User: What is the target, and where is the site?

Expert: It is a Roadblock/LAMTOR2 domain-containing protein from an Acidobacteriota bacterium, possibly just one domain of it. The site spans helices, strands and acidic loops.

User: These are the sequences, with the nanobody binder numbered sequentially, not by an antibody scheme.

Target: MNRMEKINEILGYMHSGTPDVEGCAIVSEDGLMIASAFPSQFDEGRIAGMTSTLLSLGSRTSEELGRGDLKQVFVKGEHGYVIAMSASEGTVFMVLTNEKAKLGLIFLDMKRTVAKIGETL

Starting binder: EVQLVESGGGLVQPGGSLRLSCAASGFTSGIYVESWVRQAPGKGLEWVSYILHKFDKTNYADSVKGRFTISRDNSKNTLYLQMNSLRAEDTASYYCARRPLRGPGPVVWGQGTLVTVSS

Predicted starting complex, target first:
Amino acid sequence: MNRMEKINEILGYMHSGTPDVEGCAIVSEDGLMIASAFPSQFDEGRIAGMTSTLLSLGSRTSEELGRGDLKQVFVKGEHGYVIAMSASEGTVFMVLTNEKAKLGLIFLDMKRTVAKIGETL
Amino acid sequence: EVQLVESGGGLVQPGGSLRLSCAASGFTSGIYVESWVRQAPGKGLEWVSYILHKFDKTNYADSVKGRFTISRDNSKNTLYLQMNSLRAEDTASYYCARRPLRGPGPVVWGQGTLVTVSS
């Protein structure tokens, strides 16, 4: 099984195995969609671009305000969360959730997923 | 100094094949997006294909899907473009390019290799 197949499997596990996750993806810092597990109604190109923009602004903000290297960006909307964290070199892992998500569990599972993806590289 | 050097271009008949090479040197370790881009005479740049080697991920422009294959030889740090079923509209200068995944780094370009598809 090649690396893309393994990564897709890992994303599938995150999507189906963690409560209240509606989709997840790994994206390059400049907006290239590398792999995703989203329902077909989502526009993956927009997701990749928006994730890249969030990470770039978060990273700039953290550095300019003396907070250091960015660890994560978190957006809370009326209907849920968008959470992005740095992954392997030059990549970002992002998760979309509904409003019922337990952030501690999401965060733990995101860290575990990033680690699993890194092991395949 | 970082460098990309293309080779393998030439004159080929319609329906023929060529393999382009792009030898890379001077790059630091890391994850890169490695691409082929072409420019037909008098036209703008057209993206052809990319490979993200660390992820075993490839992608192609619709105009070349099924005819062109991008690949990489890690031991030689060399990118390839296998071009089959060549057509007159494939006539162009072909450039390889490399950009890092980490941050907004500069794109490094090769000098190009000319492919002419003609009877």

Which target residues form the site?

Expert: R3, M4, I7, S52 and S56 lie in helices; I26, S28, L32, M33, I34, S88 and T91 in strands; and E29, D30, E89, G90 and L121 in loops. All structures and outcomes here are model predictions, and experiments might disagree.

User: In the binder's CDR2, L52 rests on target I34, K54 makes a backbone hydrogen bond with target R3, and K57 contacts target M4 and I34. Is a variant with L52→I, K54→R and K57→W better, worse or equivalent?

Expert: Much worse, by prediction, so the starting design remains the running best. No reliable binding arrangement emerges, and the three swaps cannot be judged separately.

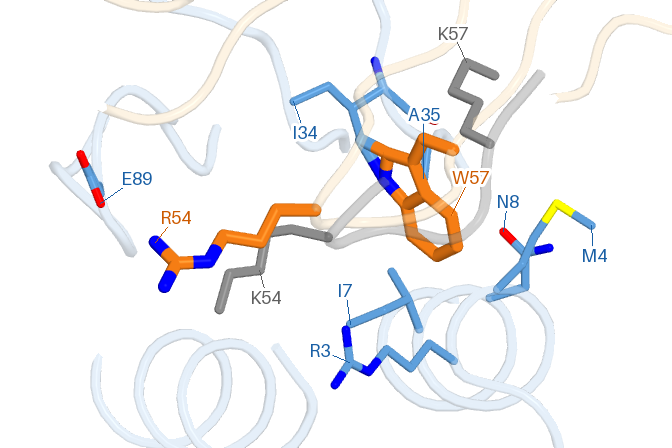
K57→W and K54→R near target R3, M4 and I34, with old side chains gray, new ones orange and target residues blue. Dashes in these pictures mark polar contacts in a single prediction; some don't hold up in repeat predictions, and the text doesn't count them.

User: Binder R102, in CDR3, leans on target E89, and G103 makes a backbone hydrogen bond with target E29. Are R102→T and G103→R, together with L52→I, good or bad for binding?

Expert: Good, the model suggests, and this becomes the running best. T102 meets target E89 and G90, R103 grazes target E29 and D30, and I52 grazes target L32 and I34. Binder F55 gains target I26, while binder D56 loses target R3. Arginine may suit the acidic loop, but no swap is isolated.

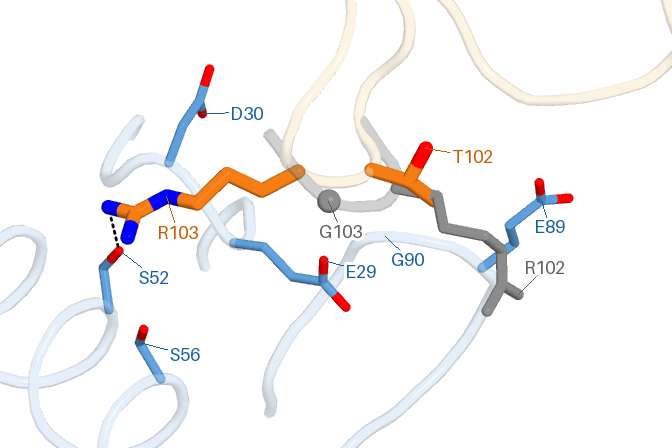
R102→T and G103→R beside target E29, D30, E89 and G90.

User: Binder R99, in CDR3, forms a salt bridge with target D30. Does R99→P weaken or strengthen the association?

Expert: It is predicted to weaken it greatly, leaving no dependable placement. Proline cannot form that bridge and may also distort the loop.

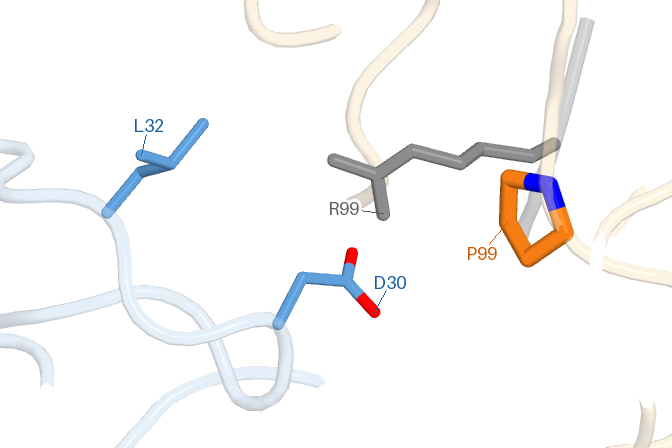
R99→P near target D30 and L32.

User: Binder V33, in CDR1, only brushes target L32. Is V33→L beneficial, detrimental or neutral?

Expert: Beneficial in the prediction, giving a new running best. The leucine still only brushes target L32, but binder I52 now settles against that residue, and binder R103 against target E29. The benefit may be indirect, through repositioned loops.

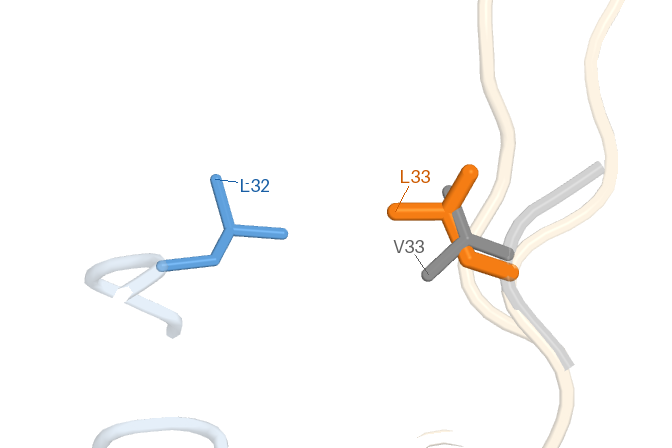
V33→L beside target L32.

User: Binder F55, in CDR2, nestles among target M4, I7, I26, I34, T91 and L121. After F55→L, is binding more or less avid?

Expert: Far less avid, the model suggests, with no convincing complex. Leucine is hydrophobic too, but probably cannot fill this pocket as the broad aromatic ring does.

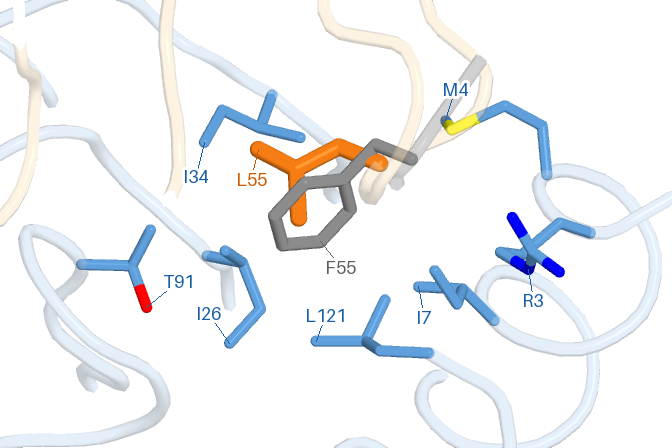
F55→L, laid onto the earlier design's pose, among target M4, I7, I26, I34, T91 and L121.

User: Binder R103 now lies against target E29 and D30 and hydrogen-bonds with target E29 and S52. How does reverting it, R103→G, compare?

Expert: It is a much worse binder by prediction. Glycine keeps only a backbone hydrogen bond with target E29, and binder F55 loses target M4. Having a side chain against the acidic loop seems to matter.

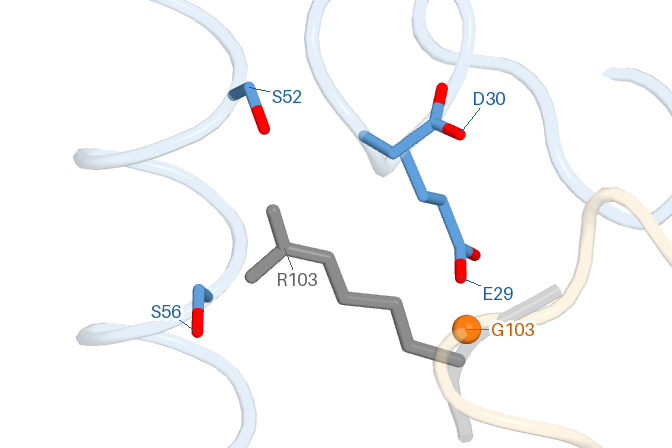
R103→G near target E29, D30 and S52.

User: Binder G30, in CDR1, skims target E89. Is G30→D good or bad alongside F55→L in the pocket and R103→K at the acidic loop?

Expert: The combination is predicted to be very bad and finds no trustworthy fit. F55→L is damaging alone, so this says little about the other swaps.

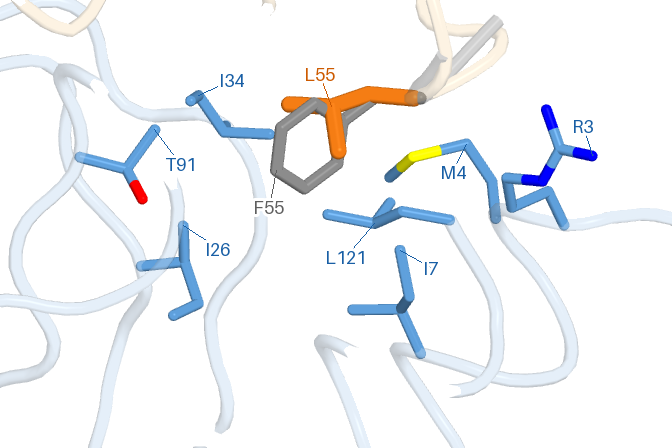
F55→L, laid onto the earlier design's pose, with target M4, I7, I26 and I34 nearby.

User: Binder T102 sits against target E89. Does T102→F weaken or strengthen the association?

Expert: It weakens it sharply in the model. The ring reaches target I26, V27, S28, I34, G90, T91 and V92, and binder L101 and P104 pick up target E29. However, binder Y50 and I52 lose target L32, and L101 loses target G90. The ring seems to intrude on the patch used by F55, disturbing the existing fit.

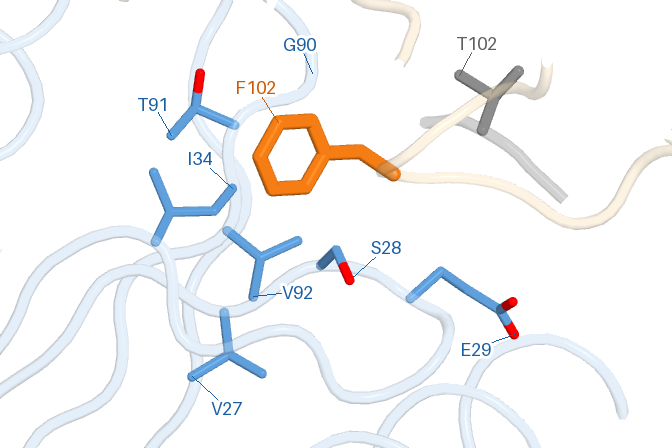
T102→F among target V27, S28, I34, G90, T91 and V92.

User: Binder K54 has its backbone bond with target R3, and R99 its bridge to target D30. Which label fits K54→T with R99→N?

Expert: Strongly detrimental, by prediction, with no credible docking. Neutral asparagine cannot keep the salt bridge, a plausible cause, though K54→T may contribute.

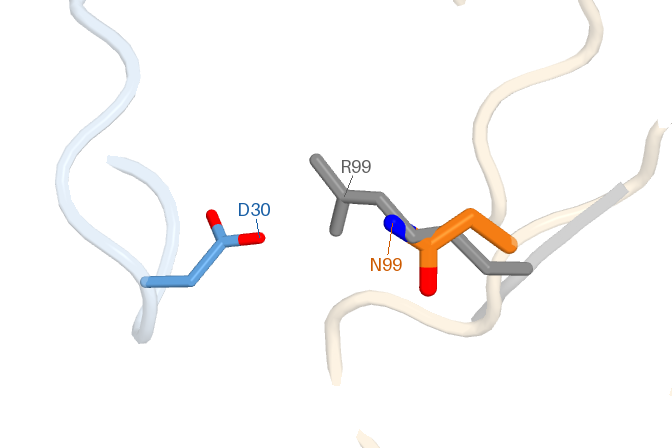
R99→N, laid onto the earlier design's pose, near target D30.

User: Binder R99 and R103 both engage the target's E29–D30 loop. With R99→K and R103→L, is binding more or less avid?

Expert: Apparently neither: predicted binding is about the same, and the running best stands. K99 keeps the bridge to target D30. L103 still covers target E29 and D30 and keeps the backbone bond with E29, though not arginine's other hydrogen bonds. Binder K54 gains target L121, while F55 loses target M4. This suggests that charge matters at 99, whereas bulk can suffice at 103.

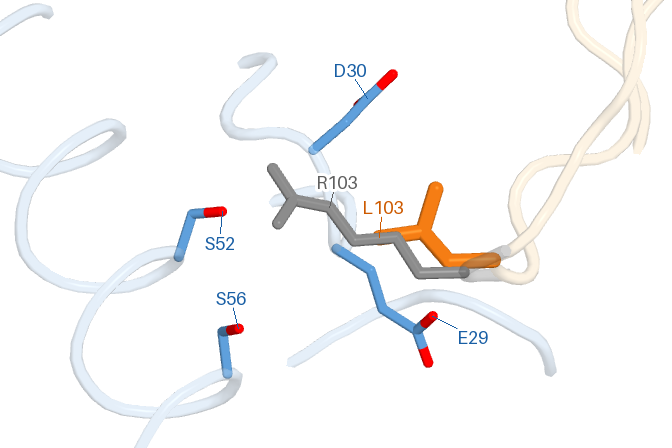
R103→L beside target E29, D30 and S52.

User: In CDR2, binder Y50 rests on target L32, D56 now forms a salt bridge with target R3, and K57 contacts target M4 and I34. How do you rate Y50→K, D56→L and K57→E together?

Expert: Much worse, according to the model, which cannot place the binder reliably. Losing an aromatic contact, removing a bridge or reversing a charge could each be responsible.

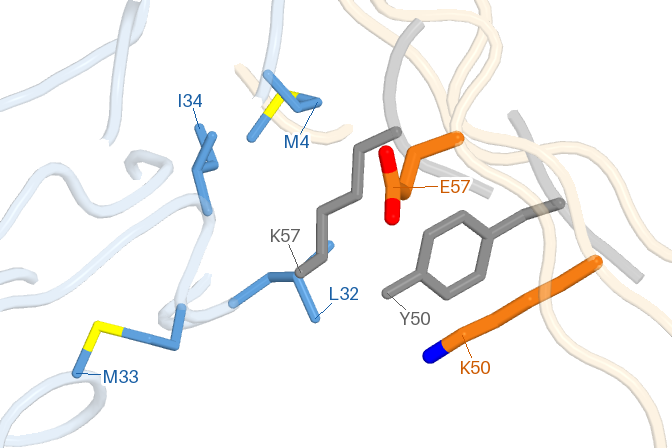
K57→E and Y50→K near target M4, L32, M33 and I34.

User: Is D56→N alone, at that bridge to target R3, good or bad?

Expert: Very bad, by prediction, with no well-defined complex. Asparagine has nearly the same shape, so the lost negative charge is the likely cause.

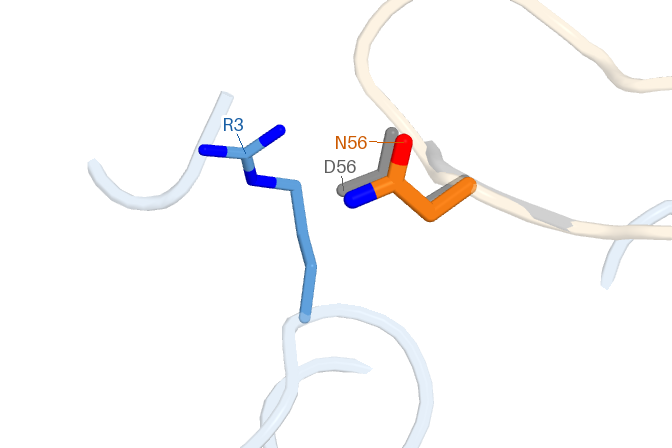
D56→N, laid onto the earlier design's pose, near target R3.

User: Binder S29, in CDR1, has only a glancing contact with target E89. Does S29→D weaken or strengthen the association?

Expert: Neither, as modelled, and the swap is not kept. The contact stays marginal, so the position is probably too peripheral for the charge to matter.

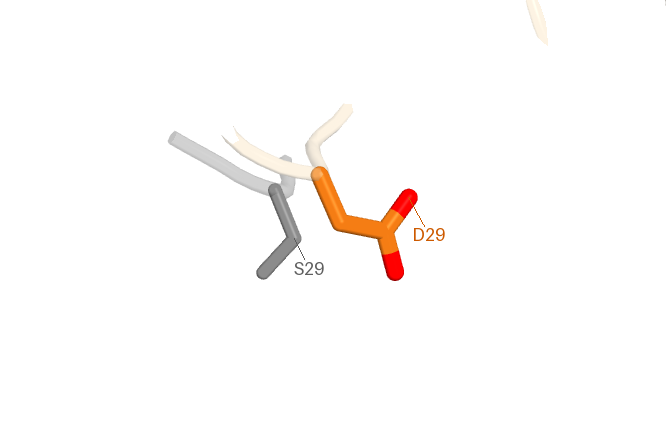
S29→D, with no target residue close enough to be drawn.

User: Binder I52 contacts target L32 and I34, R99 pairs with target D30, and T102 meets target E89. Which label suits I52→K, R99→H and T102→N?

Expert: Strongly detrimental in the prediction, with no reliable arrangement. Lysine brings charge to a hydrophobic surface, and mostly neutral histidine is a poor salt-bridge partner, but the effects are inseparable.

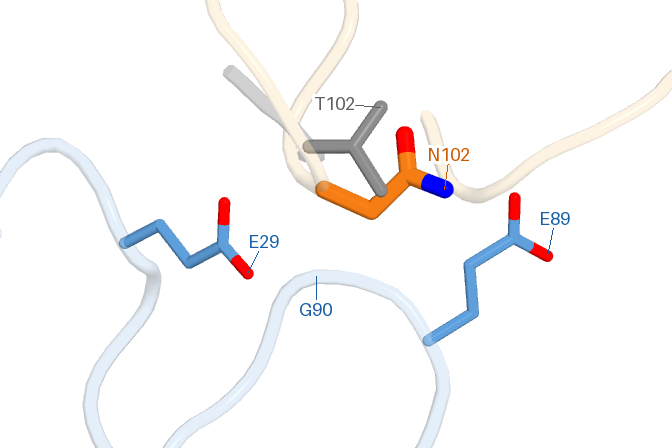
T102→N, laid onto the earlier design's pose, near target E29, E89 and G90.

User: Binder L101, in CDR3, lies against target G90. After L101→Q, is binding more or less avid?

Expert: Much less avid, the model suggests. Glutamine hydrogen-bonds to target S28, touches target L32 and makes backbone bonds with target E29 and D30. Binder I31 and K54 also gain contacts. Yet binder Y50 loses target L32, K57 stops resting on target I34, and R103 loses its backbone bond with target E29. The polar side chain seems to pull the interface into a poorer arrangement.

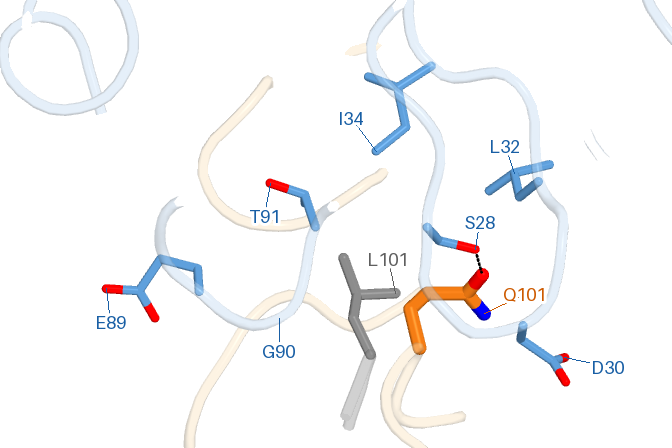
L101→Q near target S28, D30, L32 and G90.

User: Binder G30 skims target E89, and G105, in CDR3, has no steady target contact. Is G30→R with G105→S better, worse or equivalent?

Expert: Better, by prediction, and it becomes the running best. R30 lies along target E89 and forms a salt bridge with it, while S105 just grazes target D30. Binder K57 adds a hydrogen bond to the backbone of target M33, and L101 a backbone bond with target E29. The bridge is a plausible reason, though neither swap is tested alone.

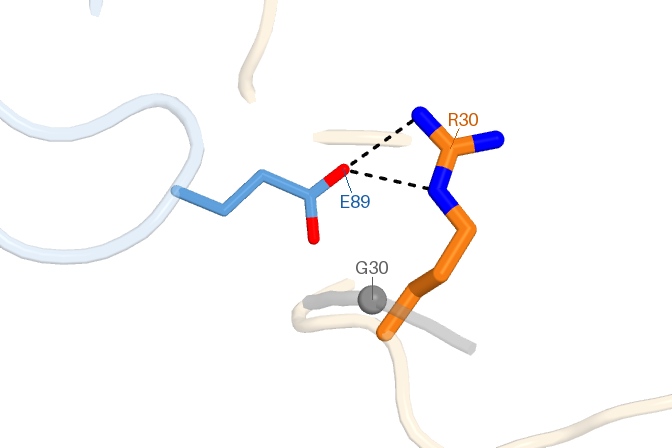
G30→R beside target E89.

User: Binder K57 lies against target M4 and I34 and hydrogen-bonds to the backbone of target M33 and I34. Is K57→W alone good or bad?

Expert: Very bad in the model, with no convincing placement. A rigid, bulky ring probably cannot match lysine's slender reach to that backbone. This swap could also account for the first variant's result.

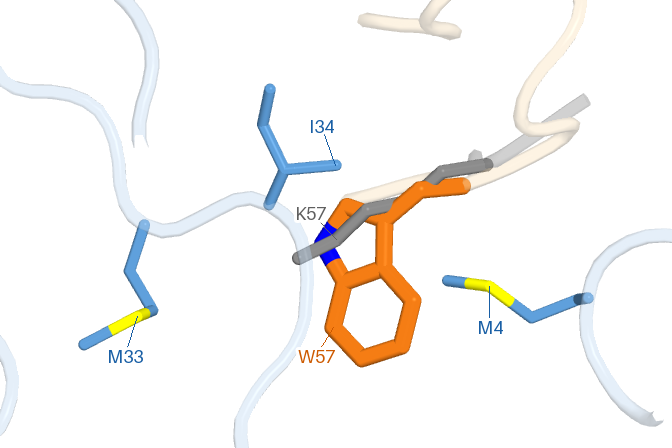
K57→W near target M4, M33 and I34.

User: Which design is best overall?

Expert: The one carrying G30→R, V33→L, L52→I, R102→T, G103→R and G105→S. It is predicted to bind far better than the start, with moderate confidence in its interface.

Final binder: EVQLVESGGGLVQPGGSLRLSCAASGFTSRIYLESWVRQAPGKGLEWVSYIIHKFDKTNYADSVKGRFTISRDNSKNTLYLQMNSLRAEDTASYYCARRPLTRPSPVVWGQGTLVTVSS

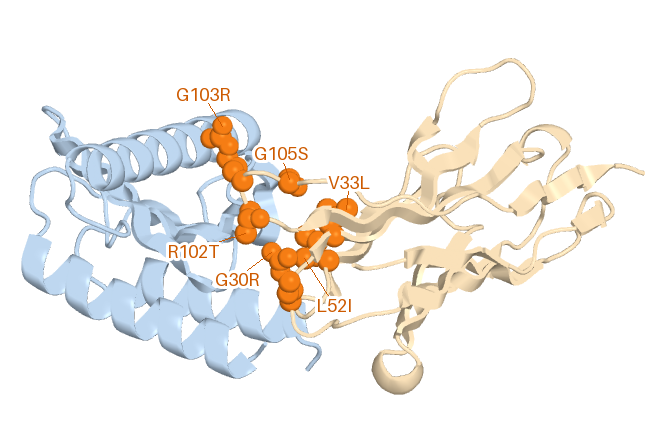
The final complex, with the target pale blue, the binder pale orange and side chains that differ from the start as orange spheres.

User: What does this target want from a binder?

Expert: The predictions favor a hydrophobic core surrounded by matched charges. Binder F55 supplies an aromatic ring for the pocket around target I7, I26 and I34, while binder Y50 and I52 cover target L32 and I34, apparently helped by leucine at binder position 33. Lysine at binder 57 reaches the target backbone. An acid at binder 56 pairs with target R3, and arginine or lysine at 99 with target D30. Arginine at binder 30 may add a useful bridge to target E89.

Elsewhere in CDR3, they favor leucine at 101, a modest side chain such as threonine at 102, and a substantial one at 103. They disfavor shrinking F55, neutralizing 56 or 99, glycine at 103, glutamine at 101, and large rings at 57 or 102, even where a swap adds contacts of its own.